User: Here is the target, a helix-turn-helix transcriptional regulator: MPIIVDIDVMLAKRKMPVGVLAEKVGITPANLAVLKNGRAKAVRFTTLEALCEVLECQPGDLLRWESADRSHTATPSAGGPHPAVPSTQPTPLES

And here is the starting binder, a nanobody (VHH): QVQLQESGGGLVQAGGSLRLSCAASGSFGYIETIGWYRQAPGKQRELVAAIYGVSRIEYANSVKGRFTISRDNAANTVYLQMNSLKPEDTAVYYCNVKVDDFGGGEYDYWGQGTQVTVSS

A model of the two together, with the target as the first chain:
């Protein structure tokens, strides 16, 4: 679950209740919660387009990568999950 | 698995009106396209009206100004208000949805159809 559709920031910025977003997009509140809670396995670009249109934002405002070991920090580190530090080639084919 | 239930068809005199409904149920996330097609005997199925995404609406030229498509997102229902009906509007009317189920499942679903007959 490293990528989630995060609409809460945009709902707050637009002062839009989640039910209004659901109605304008044409999605039930329950199905919108599937997106909000990271339970979607995939999302079509047309779904992102509809969200962006109603929230007046870009796809990058809605999509967030969240590492499990960094979900409790305010700032993603510069050394995020992918390593600032795999300084060694791991091809110890002979290891 | 989306199930579509059309209703509102029937027999009406020319110049009259009917309102078709299509209620969607089952497991789907977001209905990205919903609309109405029709097929008259001996003819190919043709688009009547569709809503794409949030607000883009398309009508066939033959129904512009007479038909209005709308949706009630809380009820997952689309309507086709058909005014000033003509005998050439006689057809089976089919509801169609294209969905994002958030998991890569079936995209395209069709209703069973409802008969509209316009007598002169």
């Amino acid at each position: 679950m490293p990528i989630i559709v995060d609409i809460d920031v945009m709902l707050a910025k637009r002062k839009m209740p989640v039910g209004v977003l659901a109605e304008k997009v044409g999605i039930t509140p329950a199905n919108l919660a599937v997106l909000k809670n990271g339970r979607a396995k995939a999302v079509r670009f047309t779904t992102l387009e509809a969200l962006c249109e109603v929230l007046e934002c870009q796809p990058g405002d809605l999509l967030r990568w969240e590492s499990a070991d960094r979900s409790h920090t305010a700032t993603p580190s510069a050394g995020g999950p992918h390593p600032a530090v795999p300084s060694t080639q791991p091809t110890p084919l002979e290891s | 698995q989306v199930q579509l239930q059309e209703s509102g068809g029937g027999l009406v005199q020319a110049g009259g009106s009917l309102r078709l409904s299509c209620a969607a149920s089952g497991s789907f996330g977001y209905i990205e396209t919903i609309g109405w097609y029709r097929q008259a005997p001996g003819k190919q199925r043709e688009l009547v009206a569709a809503i794409y995404g949030v607000s883009r609406i398309e009508y066939a030229n033959s129904v512009k100004g007479r038909f209005t498509i709308s949706r009630d997102n809380a009820a997952n229902t689309v309507y086709l208000q058909m005014n000033s009906l003509k005998p050439e509007d006689t057809a089976v009317y089919y509801c169609n949805v294209k969905v994002d189920d958030f998991g890569g499942g079936e995209y395209d679903y069709w209703g069973q159809g409802t008969q509209v007959t316009v007598s002169s």

Where do they meet?

Advisor: The site spans the target's helical residues 23–25, Asn31, Val34, Leu35 and much of 46–54, plus loop residues Gly26, Ile27 and 40–44. The binder approaches with all three CDR loops and framework residue Asn73. Numbering is sequential along each chain, not by an antibody scheme. Every structure here is computed, and every statement about binding is inferred from those models rather than measured.

User: What does Gly103→Glu do in the first round?

Advisor: It ranks better and enters the parent sequence, the best design so far. This CDR3 position only grazes the target's Lys41 and Ala42 with either residue, so the contacts don't explain the gain. A negative charge near the lysine may be favorable.

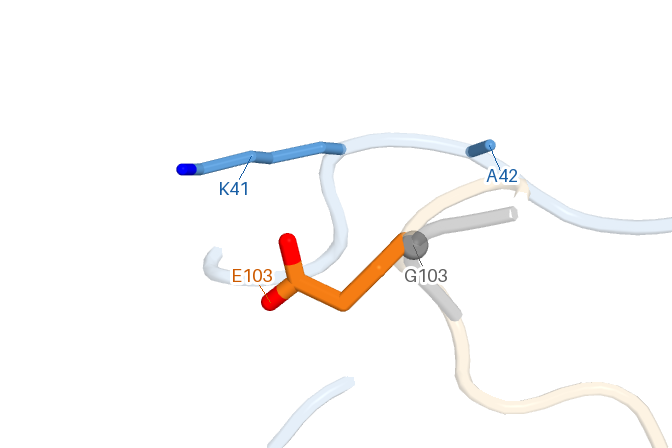
Gly103→Glu beside the target's Lys41 and Ala42, with old side chains gray, new ones orange and target residues blue in the close-ups. These views use one predicted model apiece and draw its polar contacts as dashes; the text counts only contacts that most of the models share.

User: What about Gly29→Asn, Phe102→Thr, Glu103→Asp and Tyr107→His together?

Advisor: They rank far worse, and the complex cannot be placed reliably. In the parent, CDR1's Gly29 makes a backbone hydrogen bond to the target's Asn31. In CDR3, Phe102 nestles among the target's Ile27, Asn31, Val34, Leu35 and Ala40, Glu103 skims Lys41, and Tyr107 rests on Arg44. Losing the phenylalanine ring is a plausible cause, but the four replacements cannot be separated.

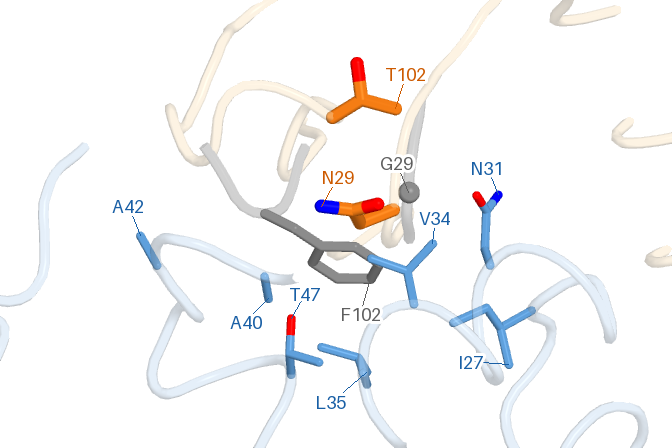
Phe102→Thr and Gly29→Asn laid onto the parent pose, near the target's Ile27, Asn31, Val34 and Leu35.

User: And Val54→Leu, Val99→Gly, Gly104→Ser and Tyr107→Asn?

Advisor: That combination is expected to hurt. The binder's Val54, in CDR2, sits against the target's Ala50 and Glu53, whereas leucine merely brushes residues 24–26. The three CDR3 positions keep their contacts with the target's Arg44 or Ala42. Elsewhere, CDR1 gains contacts with the target's Val34, Thr46 and Thr47, but Gly29 loses its bond to Asn31 and Phe102 leaves Ile27. The binder seems to shift, with no single replacement clearly responsible.

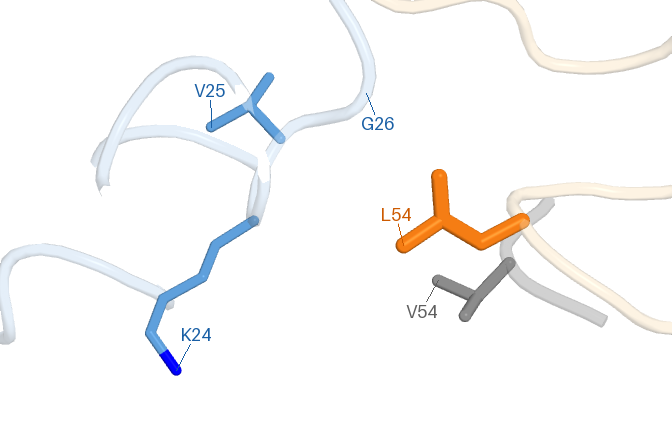
Val54→Leu near the target's Lys24, Val25 and Gly26, with the old binder laid onto the new pose.

User: How does Glu103→Ile fare?

Advisor: It is predicted to impair binding greatly, leaving no trustworthy pose. Glutamate's light touch on the target's Lys41 and Ala42 hardly explains this. A branched, nonpolar side chain may suit the loop or its charged neighbor less than glycine or glutamate does.

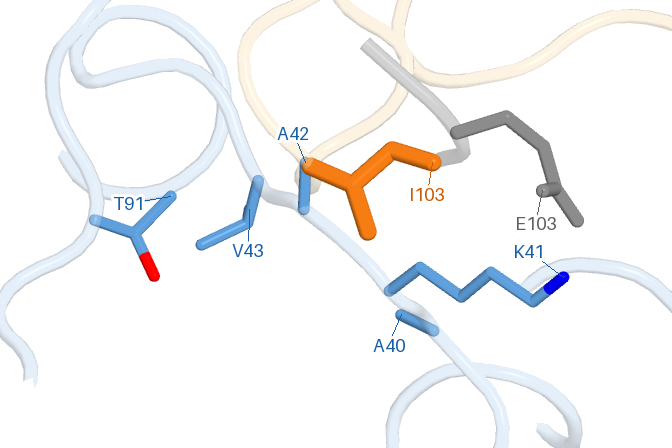
Glu103→Ile laid onto the parent pose, beside the target's Ala40, Lys41, Ala42 and Val43.

User: What happens with Phe102→Val?

Advisor: The design ranks far worse, and its position on the target becomes uncertain. Phe102 covers a largely nonpolar patch while its backbone hydrogen-bonds to the backbone of the target's Lys41 and Ala42. Valine is also hydrophobic, but probably too small to fill that space.

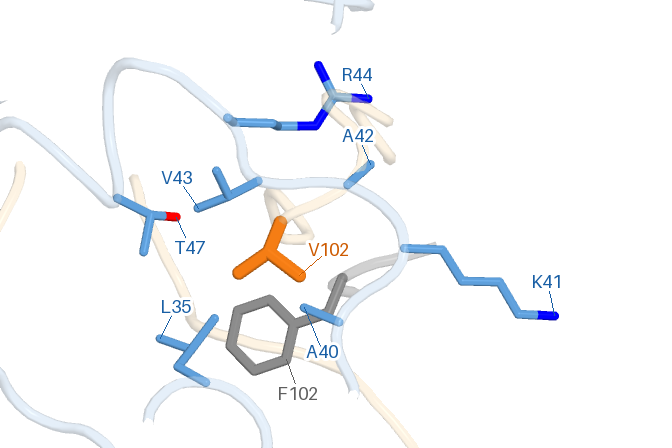
Phe102→Val laid onto the parent pose, near the target's Leu35 and residues 40–44.

User: Next is Asp100→Tyr.

Advisor: This is expected to hurt badly, and no dependable pose emerges. CDR3's Asp100 lies against the target's Val43 and Arg44, hydrogen-bonding to the Arg44 backbone and to Thr47. A bulky, neutral ring is unlikely to reproduce the bonds of a compact carboxylate.

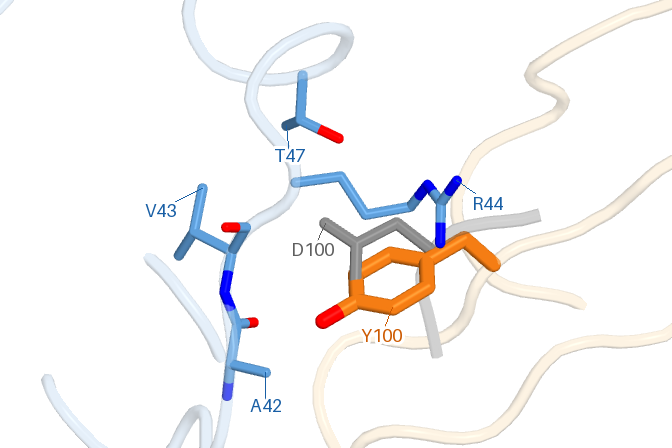
Asp100→Tyr beside the target's Ala42, Val43, Arg44 and Thr47.

User: And Asp100→Asn?

Advisor: It ranks far worse too, again without a reliable pose. Asparagine is nearly the same size, but removes the charge and trades an oxygen acceptor for an NH2 donor. That suggests the target's Arg44 backbone and Thr47 need the carboxylate itself.

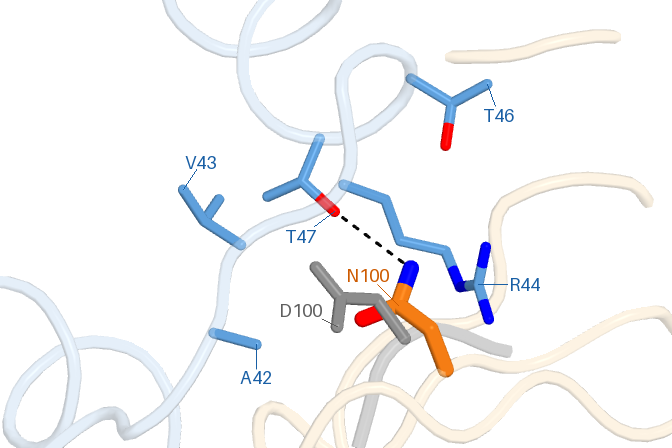
Asp100→Asn beside the target's Val43, Arg44, Thr46 and Thr47.

User: What does Gly104→Ala do?

Advisor: Predicted binding is severely impaired, and the placement becomes doubtful. Gly104 scarcely reaches the target's Ala42, so contacts offer little explanation. Glycine may allow a favorable CDR3 bend, although the earlier combination containing Ser104 retains a pose, so it is not an absolute requirement.

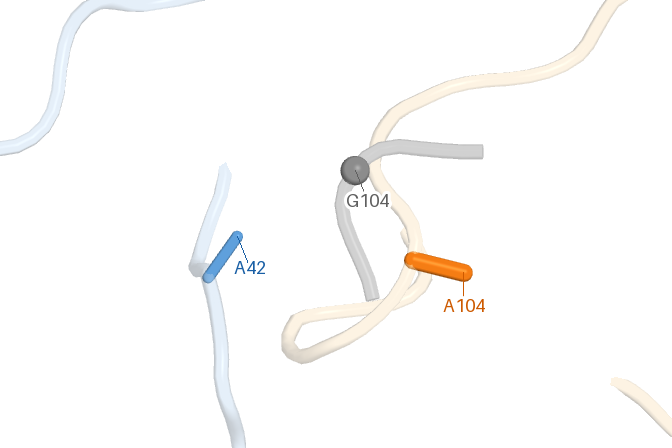
Gly104→Ala laid onto the parent pose, near the target's Ala42.

User: How about Gly29→Tyr?

Advisor: It is predicted to improve binding, and the parent sequence now carries Tyr29 and Glu103. The backbone bond to the target's Asn31 survives, and the new ring lies against Asn31 and Val34. The binder's Tyr30 gains a hydrogen bond to the target's Val25 backbone and contact with Gly26, while leaving Ala50. Phe102 gives up Asn31. The added coverage and the resettled Tyr30 may both contribute.

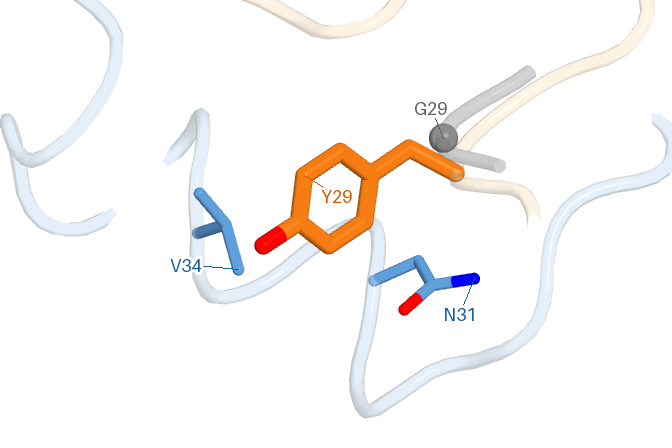
Gly29→Tyr beside the target's Asn31 and Val34.

User: What follows from Tyr29→Phe?

Advisor: A far worse ranking. The backbone still bonds to the target's Asn31, but the ring moves from Val34 toward Ile27 and Leu35. The binder's Tyr30 loses its Val25 bond and Thr47 contact, and its Arg56 loses a salt bridge to Glu49. New contacts, including a salt bridge from Asp100 to the target's Arg44, apparently don't compensate. Without its hydroxyl, the ring may drift toward the patch Phe102 occupies and unsettle the interface.

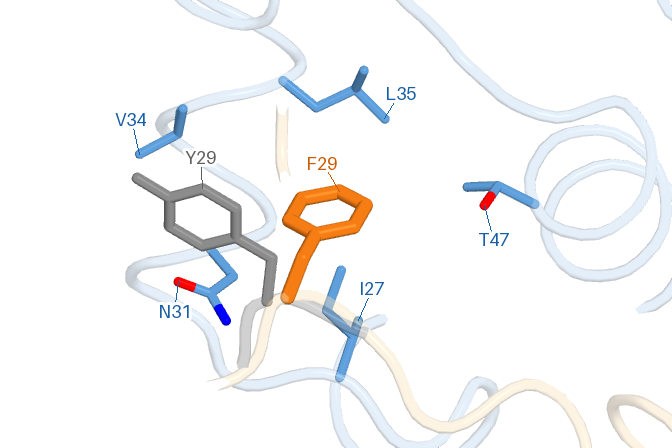
Tyr29→Phe among the target's Ile27, Asn31, Val34 and Leu35.

User: And Asp100→Phe?

Advisor: A large loss in binding is predicted, with no credible pose. Phenylalanine's side chain cannot make aspartate's hydrogen bonds to the target's Arg44 backbone and Thr47. Like tyrosine and asparagine, it points to a need for a small acid here.

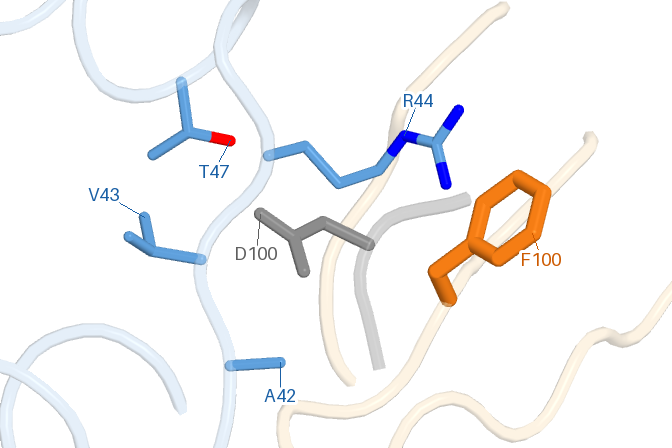
Asp100→Phe beside the target's Ala42, Val43, Arg44 and Thr47.

User: What about the binder's Val54→Thr?

Advisor: It ranks worse. Threonine keeps contact with the target's Ala50, adds Val25 and hydrogen-bonds to Glu53, where valine simply packs. An extra hydrogen bond is no guarantee of improvement: this partly nonpolar spot may prefer a methyl to a hydroxyl that must shed water.

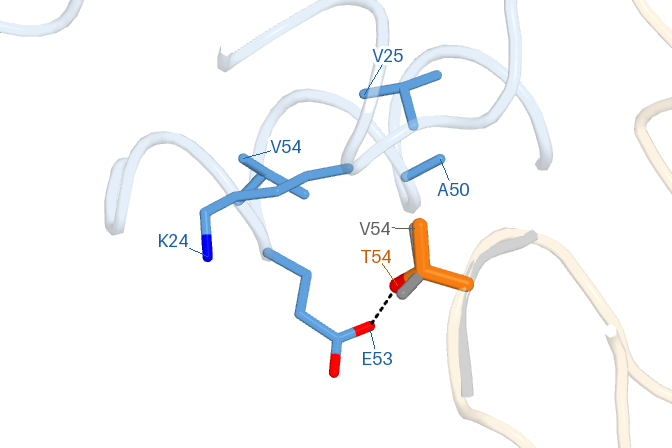
The binder's Val54→Thr near the target's Val25, Ala50 and Glu53.

User: How does Glu106→Ser turn out?

Advisor: It is expected to hurt substantially. In CDR3, serine packs against the target's Arg44, which glutamate only grazes, and Asp100 gains a salt bridge there. However, Tyr30 loses its hold on the target's Val25 backbone and Thr47, and Arg56 loses its bridge to Glu49. Removing a negative charge near the arginine may alter how the whole binder sits.

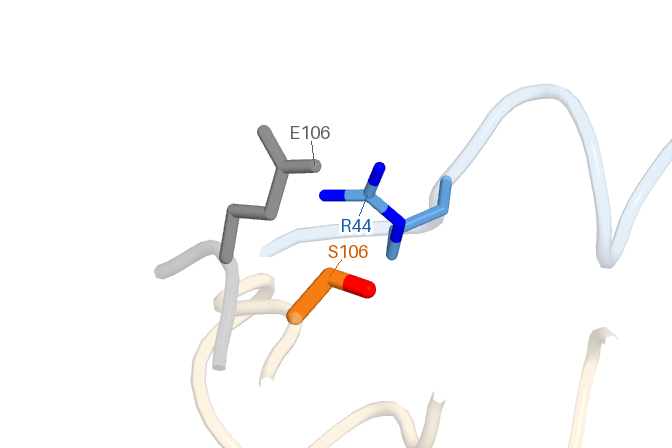
Glu106→Ser beside the target's Arg44.

User: The next round is Arg56→Lys.

Advisor: That ranks far worse. CDR2's Arg56 packs against the target's Glu49 and forms a salt bridge with it, while lysine finds no lasting contact. Charge alone seems insufficient, perhaps because arginine reaches farther and offers a flat group with several hydrogen-bond donors.

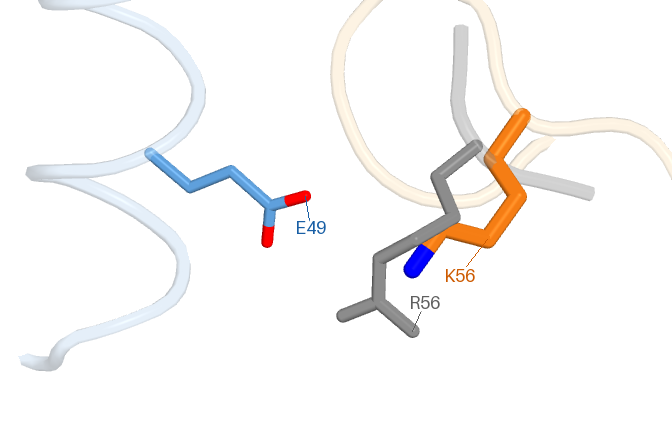
Arg56→Lys near the target's Glu49.

User: What does Phe102→His do?

Advisor: It is predicted to impair binding sharply, and the pose is no longer well defined. Histidine keeps a ring, but one probably too small and polar for the target's Ile27, Val34, Leu35 and Ala40. Taken with valine, this suggests that both size and hydrophobicity matter.

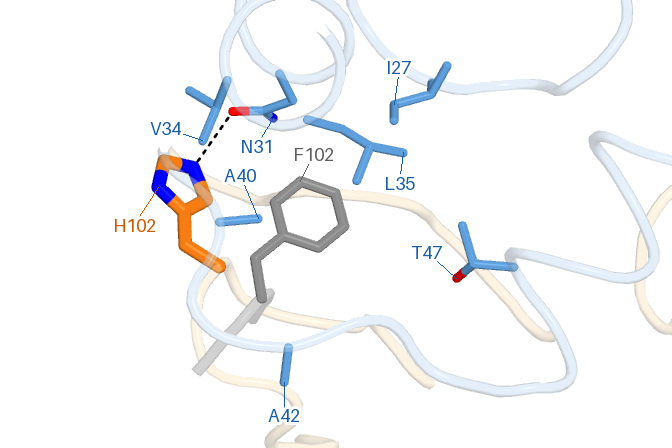
Phe102→His among the target's Ile27, Val34, Leu35 and Ala40.

User: And Glu32→Ser?

Advisor: The ranking falls a long way. CDR1's Glu32 forms a salt bridge with the target's Arg44 and a hydrogen bond with Thr46, while serine only rests against Thr46. The binder's Tyr30 also loses its bond to Val25, and Asp100 its contact with Val43. The missing carboxylate is the likely cause.

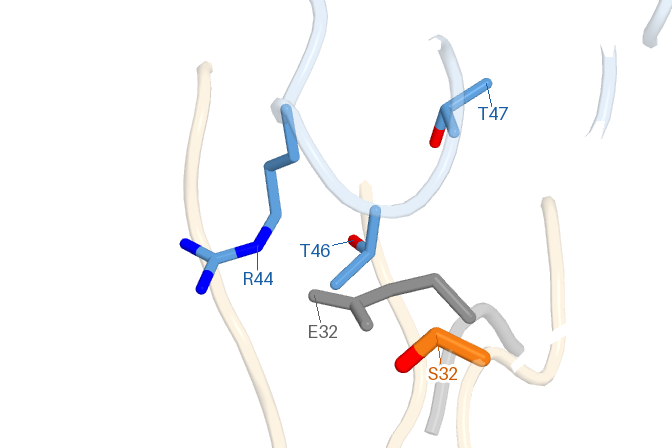
Glu32→Ser near the target's Arg44, Thr46 and Thr47.

User: What about Arg56→His?

Advisor: It ranks worse, though less dramatically than lysine. Histidine still packs against the target's Glu49, but a hydrogen bond replaces the salt bridge. A mostly neutral ring appears to preserve part of arginine's contribution.

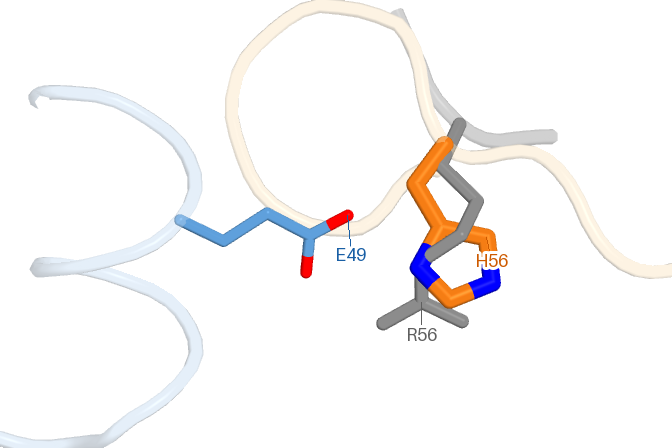
Arg56→His beside the target's Glu49.

User: How do Tyr29→Thr, Glu32→Asp, Val99→Ile and Tyr107→His do together?

Advisor: They are expected to help, and all four join the parent sequence. Thr29 keeps the backbone bond and packing with the target's Asn31, but not Val34. Asp32 retains the Arg44 salt bridge and exchanges the Thr46 hydrogen bond for bonds to Thr47 and its backbone. Ile99, like valine, only skims Arg44. His107 packs against that arginine, where Tyr107 has no steady contact in the preceding parent, and the binder's Lys98 now touches it too. The shorter acid may fit more snugly, but no replacement can be credited alone.

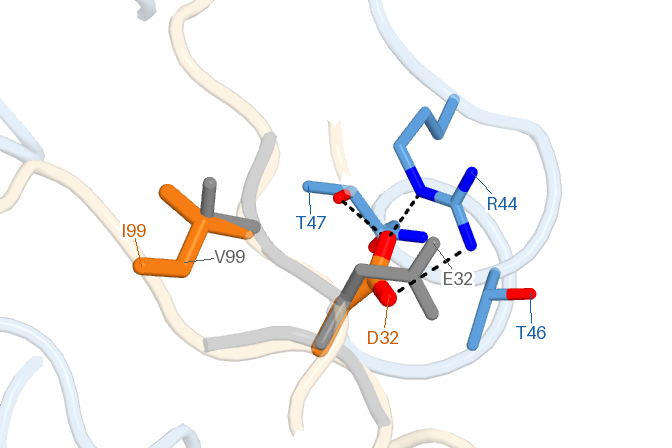
Glu32→Asp and Val99→Ile near the target's Arg44, Thr46 and Thr47.

User: Which design is best overall?

Advisor: The one from that round: QVQLQESGGGLVQAGGSLRLSCAASGSFTYIDTIGWYRQAPGKQRELVAAIYGVSRIEYANSVKGRFTISRDNAANTVYLQMNSLKPEDTAVYYCNVKIDDFEGGEHDYWGQGTQVTVSS

It carries Gly29→Thr, Glu32→Asp, Val99→Ile, Gly103→Glu and Tyr107→His, and ranks far better than the start. Its interface is confidently predicted, and Glu103 now forms a salt bridge with the target's Lys41.

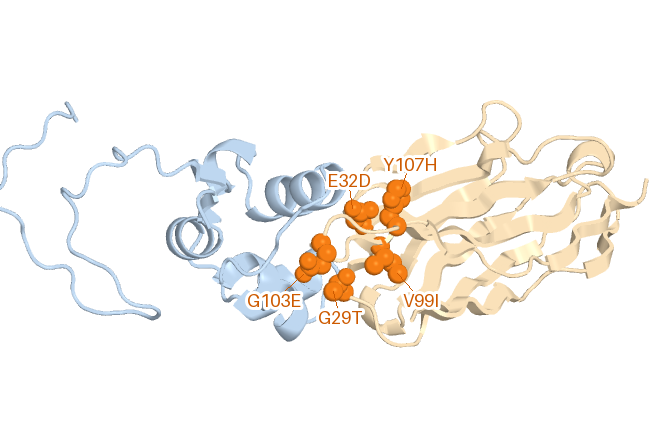
The whole final complex, with the target pale blue, the binder pale orange and side chains that differ from the start as orange spheres.

User: So what does this target want from a binder?

Advisor: The predictions favor a large hydrophobic ring, the binder's Phe102, on the target's Ile27, Val34, Leu35 and Ala40, beside acids facing the stretch from Lys41 to Thr47. That means aspartate at binder position 100, aspartate or glutamate at 32, and glutamate at 103 and 106. In CDR2, they favor Arg56 opposite the target's Glu49 and a compact, nonpolar Val54 against Ala50.

In CDR1, the favored designs keep backbone bonds to the target's Asn31 and a bond from Tyr30 to the Val25 backbone, though position 30 itself is never varied. Position 29 takes tyrosine, or threonine alongside its companion replacements.

The models argue against a smaller or polar residue at 102, neutral replacements for those acids, alanine at 104 and phenylalanine at 29. Even close substitutes, such as asparagine for Asp100 or lysine for Arg56, are expected to hurt badly.